The target is a stress-response A/B barrel domain-containing protein from an unclassified member of the Verrucomicrobiota. The site is a mostly helical surface, mixing charged and hydrophobic side chains, with a strand alongside.

Target sequence: MRIFGFGEGLARGLGFVSGGDFPRNAIRIFSVKDMLTHIVIFRTRNADKVGLLREGVETLRAIDGVKFFHCGAPVPSQRPVVDDFFDVALVVAFENDEDGLARYASHPVHVNFVENYLKPAGGKLLVYDVK

Starting nanobody (VHH): QVQLVESGGGSVQAGGSLRLSCAASGRTGDIAVMAWFRQAPGKERENVAVIGLTYGIAYYAESVKGRFTISRDNAKNTVYLQMNSLKPEDTAVYYCAAYRSSLSSGSPNEPLIYWGQGTQVTVSS

Folding the sequences together gives this model.
């Protein structure tokens, strides 16, 4: 069983969500329990393809309808519980909405990411969906 | 900060062509991706094209595939949208967007997405 510490801090969400139109109010109070969080850990088998994969993940920012978007690289650690053996991590959150994840995954920008970035980069991914 | 200035909009008859430009200035070194969006009257803003700046791989919305081409000139920090075979349905305000890489070291106070002010494209029958 994997020890899963990566997503806990992100799932507790405090503060403001950036990345979209905020109607009427300038500020929304955002609760973690109102979100579906989609977490992907990417590892390519080819070091020459890490740049391609990273750029591909960044193109996903063009998809509307997400409440939170962050991607990052591993932080190297000596702690045994830290799994830093990956190349890119992606965290995306949708407001309380299974349909939000489906719209994201089927979005043509996401399809382009899969076909022109992920597949050519070759590798493995782990996906964790959290409520 | 990053500023984006669109240019090249205007009026053209159906079947015609226009070339839009989006020049980025300021702290542009961390920009990984640029895109064009458009908003027609009474409609929501929609993505038209996206380009990754390092590898030049492009995405196009189905409605513009084969007619529009996005390209980049990294030396000038500029992205272009060549629009051919224009249709009245392409009438919209076109917006440039620039996406700062969250994988780069940078200021945590800077926005991840920058928007231009838009340029009008009008295609008459």
């Amino acid at each position: 069983m994997r020890i899963f510490g990566f997503g806990e801090g992100l799932a507790r969400g405090l503060g403001f969500v950036s990345g979209g139109d905020f109607p009427r109010n300038a500020i929304r109070i955002f609760s973690v329990k109102d979100m579906l969080t989609h977490i992907v850990i990417f590892r390519t088998r080819n070091a020459d393809k890490v740049g391609l994969l990273r750029e591909g993940v960044e193109t996903l920012r063009a998809i509307d309808g997400v409440k939170f978007f962050h991607c990052g690289a591993p932080v190297p650690s000596q702690r045994p519980v830290v799994d830093d053996f990956f190349d890119v991590a992606l965290v995306v959150a949708f407001e309380n909405d299974e349909d939000g994840l489906a719209r994201y995954a089927s979005h043509p920008v996401h399809v382009n990411f899969v076909e022109n970035y992920l597949k050519p980069a070759g590798g493995k991914l782990l996906v964790y969906d959290v409520k | 900060q990053v500023q984006l200035v669109e240019s090249g909009g205007g009026s053209v008859q159906a079947g015609g062509s226009l070339r839009l430009s989006c020049a980025a200035s300021g702290r542009t070194g961390d920009i990984a991706v640029m895109a064009w969006f458009r908003q027609a009257p009474g409609k929501e803003r929609e993505n038209v094209a996206v380009i990754g700046l390092t590898y030049g791989i492009a995405y196009y919305a189905e409605s513009v595939k084969g007619r529009f081409t996005i390209s980049r000139d990294n030396a000038k920090n500029t992205v272009y949208l060549q629009m051919n075979s224009l249709k009245p349905e392409d009438t919209a305000v076109y917006y440039c967007a620039a996406y700062r890489s969250s994988l780069s070291s940078g200021s945590p106070n800077e926005p991840l997405i920058y928007w231009g002010q838009g340029t009008q494209v009008t295609v008459s029958s």

All structures and outcomes here come from computation rather than measurement. Numbering is sequential along each chain, with no antibody scheme applied.

At the start, the binder's CDR2 gathers around target Glu55 and reaches Pro108, Val109, Asn112 and Tyr117. CDR1 rests on target Glu58 and Thr59, while CDR3 covers the area around Arg61 and Cys71. Each design is built from the best so far, called the reference.

## Design 1: positions 57 and 101

Relative to the starting nanobody, threonine in place of Ile57 with alanine in place of Ser101 makes the predicted interaction stronger. Thr57 still leans on target Tyr117, but trades a backbone hydrogen bond there for a side-chain bond to Glu55. Ala101, lacking a hydroxyl, loses the bond to target Glu58, while its backbone bonds to Arg61.

The binder shifts, gaining a salt bridge from its Arg45 to target Asp64 and packing between its Val50 and target Ala62, while shedding contacts with target Glu58 and Arg54. Neither change can be credited alone, and both carry forward.

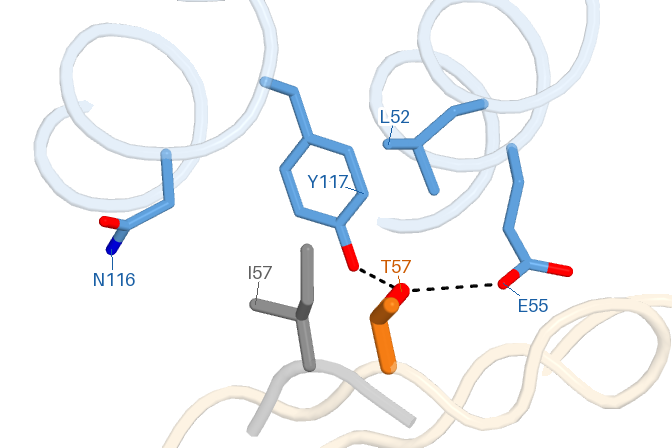
Threonine in place of Ile57 near target Glu55 and Tyr117, with the old side chain gray, the new one orange and target residues blue. The close-ups each come from a single predicted structure, whose polar contacts are dashed; the text goes by what most predictions agree on, which may be fewer bonds.

## Design 2: positions 52, 57 and 103

Think of asparagine in place of Gly52, aspartate in place of Thr57 and isoleucine in place of Leu103 as a large downgrade to predicted binding. No reliable pose emerges. In the reference, Leu103 lies against target Phe68, Gly52 grazes target Glu55, and Thr57 hydrogen-bonds to that glutamate. Aspartate would plausibly turn this bond into charge repulsion.

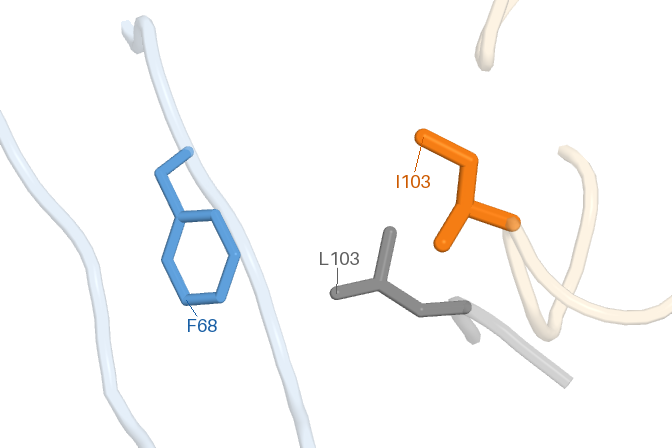
Isoleucine in place of Leu103, overlaid on the reference pose beside target Phe68.

## Design 3: positions 55, 59 and 102

According to the structural model, phenylalanine in place of Tyr55, glycine in place of Tyr59 and arginine in place of Ser102 together decrease binding. The nanobody docks differently, moving position 55 from target Gly51, Leu52 and Glu55 to Glu115 and Lys119. Arg102 makes little contact. Glycine cannot reproduce Tyr59's packing against target Pro108, Val109 and Asn112, which may help explain the move.

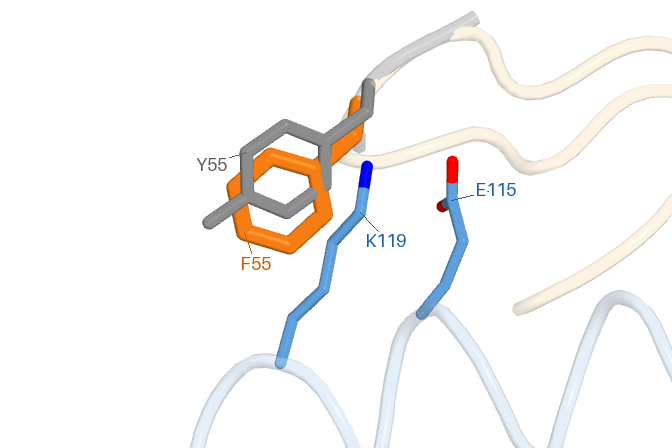
Phenylalanine in place of Tyr55 near target Glu115 and Lys119, with the old binder overlaid on the new pose.

## Design 4: positions 101 and 102

Compared with the reference, glutamine in place of Ala101 plus tyrosine in place of Ser102 makes the computed interaction far weaker. The binder cannot be placed with confidence. Both small residues sit beside target Arg61 in the reference, so the larger pair may simply not fit.

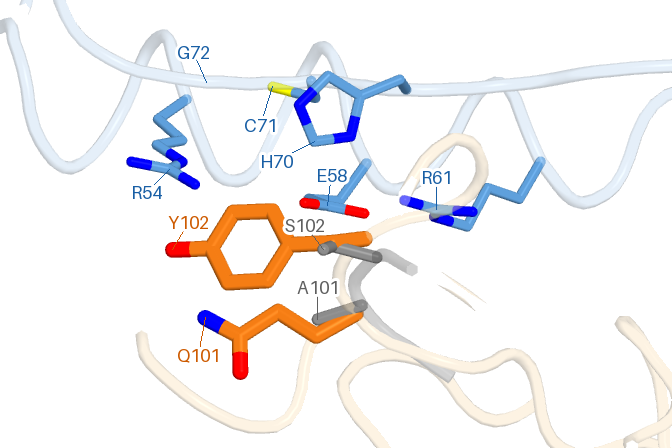
Glutamine in place of Ala101 and tyrosine in place of Ser102, overlaid on the reference pose near target Glu58, Arg61 and His70.

## Design 5: positions 55 and 99

Isoleucine in place of Tyr55 with phenylalanine in place of Tyr99 amounts to a major downgrade in modelled binding. There is no dependable pose to inspect. The pair removes a ring from target Gly51, Leu52 and Glu55, and a hydroxyl from the residue covering target Arg61 and Ala62. Either loss could matter.

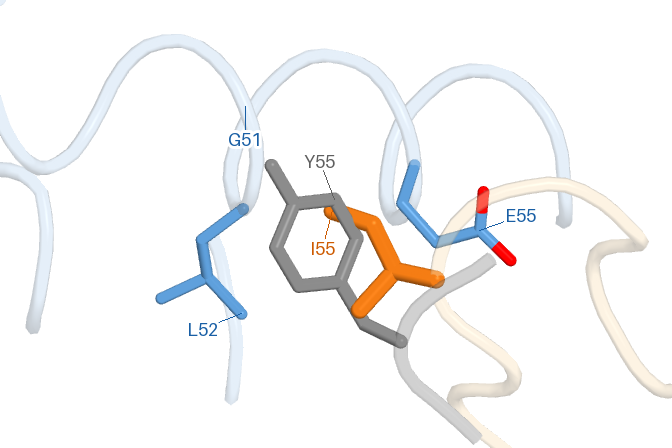
Isoleucine in place of Tyr55, with target Gly51, Leu52 and Glu55.

## Design 6: positions 55 and 102

In the model, lysine in place of Tyr55 and methionine in place of Ser102 sharply decrease binding, leaving the docking uncertain. Flexible, charged lysine is probably a poor substitute for a flat ring against a helix. Methionine also adds bulk where serine only brushes target Arg61, His70 and Cys71.

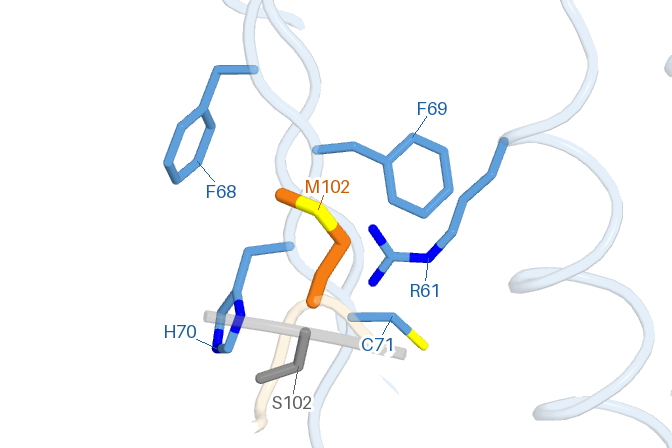
Methionine in place of Ser102, overlaid on the reference pose near target Arg61, His70 and Cys71.

## Design 7: positions 52, 53 and 57

Against the reference, phenylalanine in place of Gly52, alanine in place of Leu53 and isoleucine in place of Thr57 make the predicted interaction much weaker. No convincing complex forms. All three positions border target Glu55 in the reference, and a ring replacing glycine could crowd that spot, though its effect is not isolated.

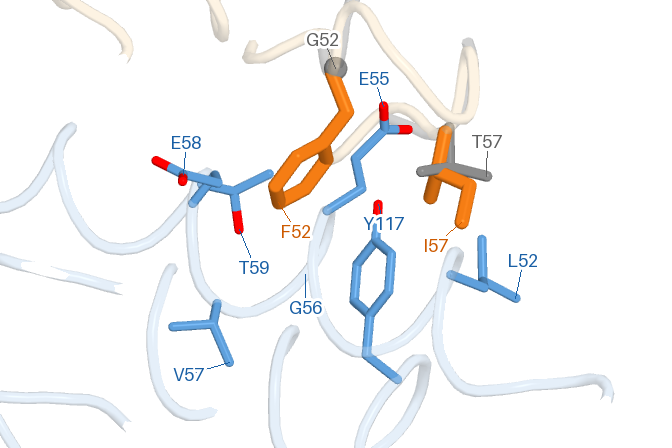
Isoleucine in place of Thr57 and phenylalanine in place of Gly52, overlaid on the reference pose near target Glu55, Thr59 and Tyr117.

## Design 8: positions 99 and 103

Count isoleucine in place of Tyr99 with valine in place of Leu103 as a large downgrade to expected binding. Tyr99's packing on target Arg61 and Ala62 disappears, as does Leu103's on target Phe68. Neither replacement keeps a steady contact, perhaps for lack of reach. The pose shifts, and binder Val50 also leaves target Ala62.

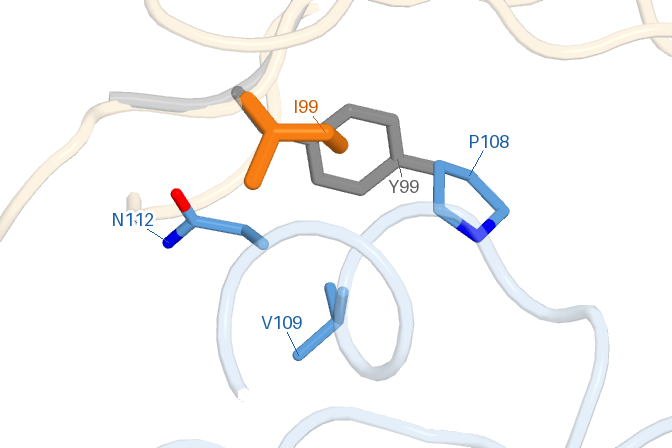
Isoleucine in place of Tyr99, with target Pro108, Val109 and Asn112 and the old binder overlaid on the new pose.

## Design 9: positions 52, 55 and 59

The model has asparagine in place of Gly52, aspartate in place of Tyr55 and arginine in place of Tyr59 greatly decreasing binding. Without a trustworthy pose, the explanation is inference: two packing rings give way to charged groups, one of them an acid beside target Glu55.

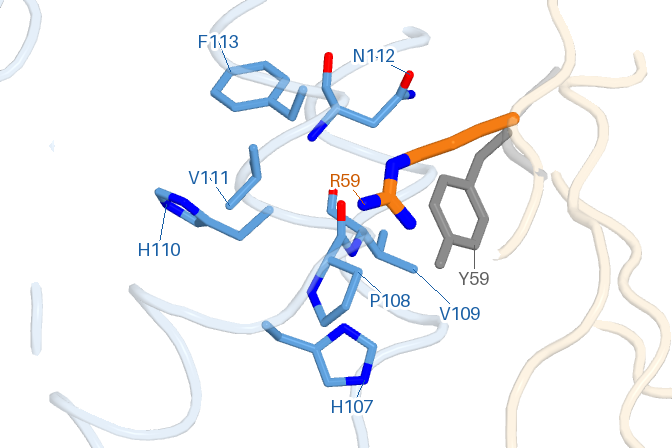
Arginine in place of Tyr59, overlaid on the reference pose near target Pro108, Val109 and Asn112.

## Design 10: positions 50 and 52

Relative to the reference, tyrosine in place of Val50 with asparagine in place of Gly52 makes the modelled interaction far weaker. The pose is unresolved. Val50 normally fits against target Thr59 and Ala62, where tyrosine may be too big. Asn52 is also suspect, since every design containing it fares badly.

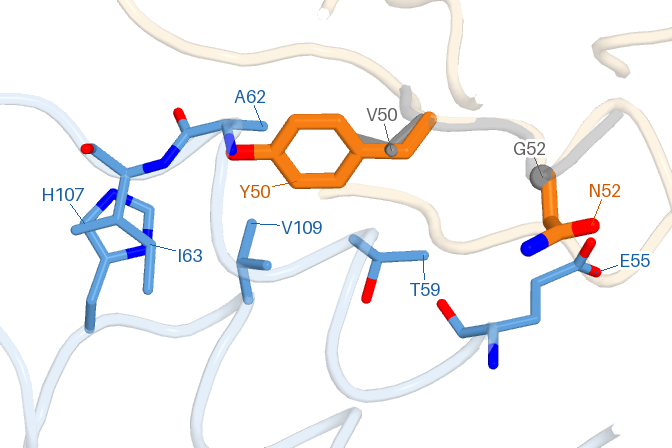
Tyrosine in place of Val50 and asparagine in place of Gly52, overlaid on the reference pose near target Glu55, Thr59 and Ala62.

## Design 11: positions 53 and 101

Think of isoleucine in place of Leu53 plus glutamate in place of Ala101 as a downgrade to predicted binding. Position 53 only skims target Glu55 either way. Glu101 loses the backbone bond to target Arg61 and merely brushes it and Glu58, whose like charge may repel it. As the binder shifts, its Ala32 regains target Glu58, but its Arg45 loses the salt bridge to target Asp64.

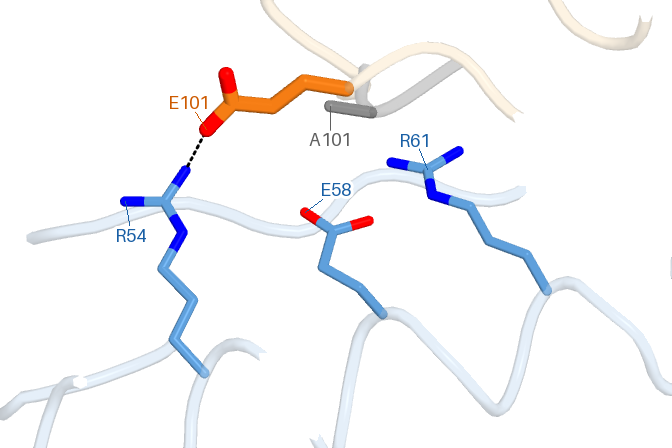
Glutamate in place of Ala101, with target Arg54, Glu58 and Arg61.

## Design 12: positions 99 and 101

According to the model, phenylalanine in place of Tyr99 with valine in place of Ala101 decreases binding steeply. These modest-looking changes leave no credible pose. Both positions meet target Arg61 in the reference, so the missing hydroxyl, the added branching or both may disturb that fit.

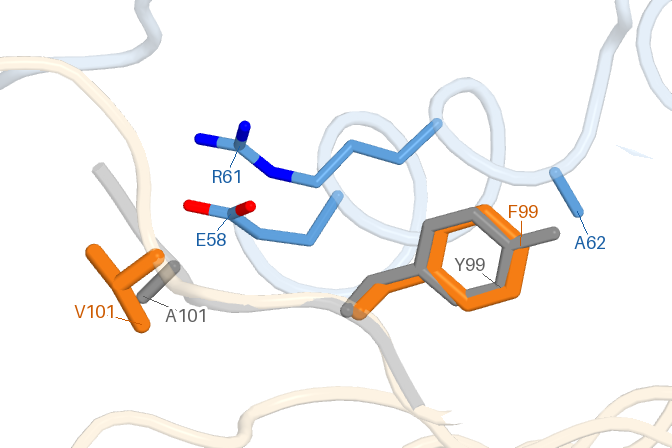
Phenylalanine in place of Tyr99 and valine in place of Ala101, overlaid on the reference pose near target Glu58, Arg61 and Ala62.

## Design 13: positions 32 and 103

Compared with the reference, still design 1, proline in place of Ala32 and serine in place of Leu103 make the predicted interaction stronger. In a shifted pose, Pro32 rests against target Glu58, where alanine has no lasting contact. Ser103 gives up packing on target Phe68 and just grazes His70. Proline may stiffen CDR1, and serine may suit a fairly exposed spot, but their shares are unknown. Both carry forward.

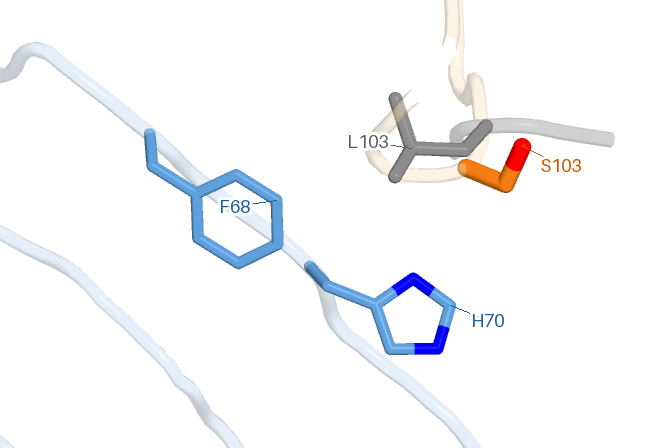
Serine in place of Leu103, with target Phe68 and His70.

## Design 14: positions 57, 112 and 113

Take isoleucine in place of Thr57, asparagine in place of Leu112 and glutamate in place of Ile113 as an upgrade to computed binding. Ile57 surrenders the bond to target Glu55 and recovers its backbone bond to Tyr117. The pose shifts, adding hydrogen bonds from binder Thr54 to target Glu55, binder Tyr55 to the backbone of target Leu52, and binder Ser102 to target Arg61.

Binder Asn112 hardly reaches target Arg61, and Glu113, like both old residues, has no stable contact, so direct contacts do not explain their role. This becomes the reference.

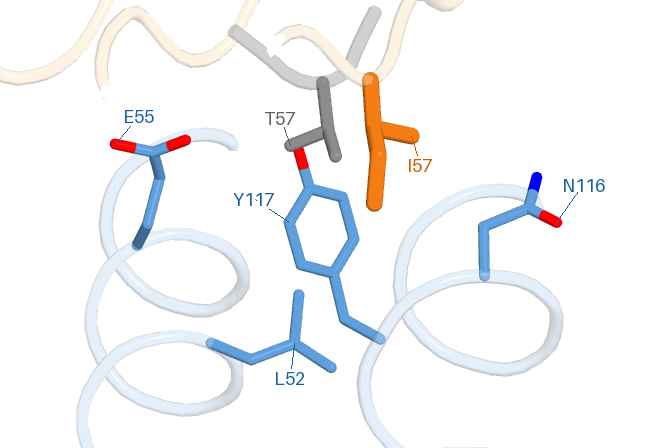
Isoleucine in place of Thr57, with target Leu52, Glu55, Asn116 and Tyr117.

## Design 15: positions 54 and 102

In the structural model, isoleucine in place of Thr54 and histidine in place of Ser102 decrease binding. Ile54 keeps the backbone bond to target Glu55 but has no hydroxyl for the side-chain bond. Ser102's bonds to target Arg61, His70 and the Cys71 backbone vanish as the pose shifts, leaving histidine grazing Arg54. Lost hydrogen bonding is the likely cost.

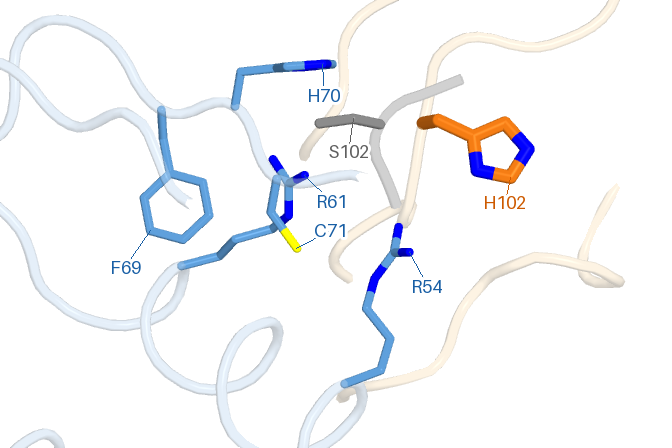
Histidine in place of Ser102, with target Arg54, Arg61, His70 and Cys71.

## Design 16: positions 50 and 55

Relative to the reference, proline in place of Val50 with phenylalanine in place of Tyr55 makes the expected interaction far weaker. Pro50 loses valine's packing on target Thr59 and Ala62, and may distort its own strand. Phe55 packs as tyrosine does but lacks the hydroxyl that bonds to target Leu52. Binder Ser102 also loses its bond to target His70. New contacts from binder Asn47 to target Ala62 and binder Asn112 to target Arg61 apparently cannot compensate.

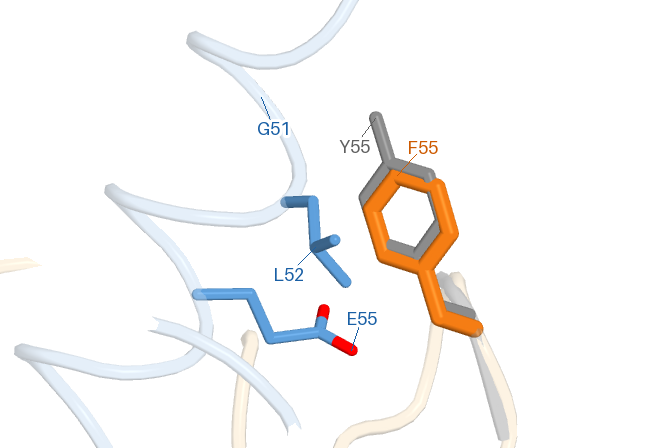
Phenylalanine in place of Tyr55, with target Gly51, Leu52 and Glu55.

## What the predictions favor

Design 14 is the best overall, with a confidently modelled interface and far better predicted binding than the start. It carries Pro32, Ala101, Ser103, Asn112 and Glu113, with position 57 back to isoleucine.

Final sequence: QVQLVESGGGSVQAGGSLRLSCAASGRTGDIPVMAWFRQAPGKERENVAVIGLTYGIAYYAESVKGRFTISRDNAKNTVYLQMNSLKPEDTAVYYCAAYRASSSSGSPNEPNEYWGQGTQVTVSS

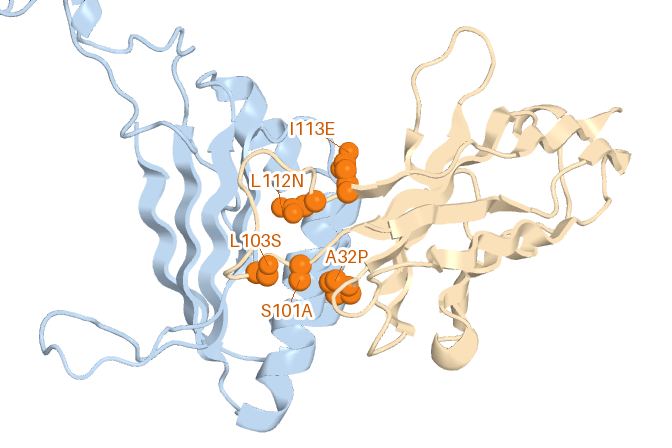
The final complex, with the target pale blue, the binder pale orange and side chains that differ from the start as orange spheres.

The predictions favor a CDR2 that hydrogen-bonds to target Glu55 through the backbone of positions 53 to 55 and the Thr54 hydroxyl. They favor tyrosines for broad packing: binder Tyr55 on target Gly51 and Leu52, binder Tyr59 on target Pro108, Val109 and Asn112, and binder Tyr99 on target Arg61 and Ala62. Compact nonpolar side chains at binder positions 32, 33 and 50 cover target Glu58, Thr59 and Ala62. Isoleucine or threonine at 57 can serve against target Tyr117, while near target Arg61 the preference is for small residues, Ala101 and hydrogen-bonding Ser102.

They disfavor enlarging binder Gly52, Ala101 or Ser102, replacing those tyrosines or Val50, and putting acids beside target Glu55 or Glu58. Because every design combines changes, treat these as trends rather than isolated effects.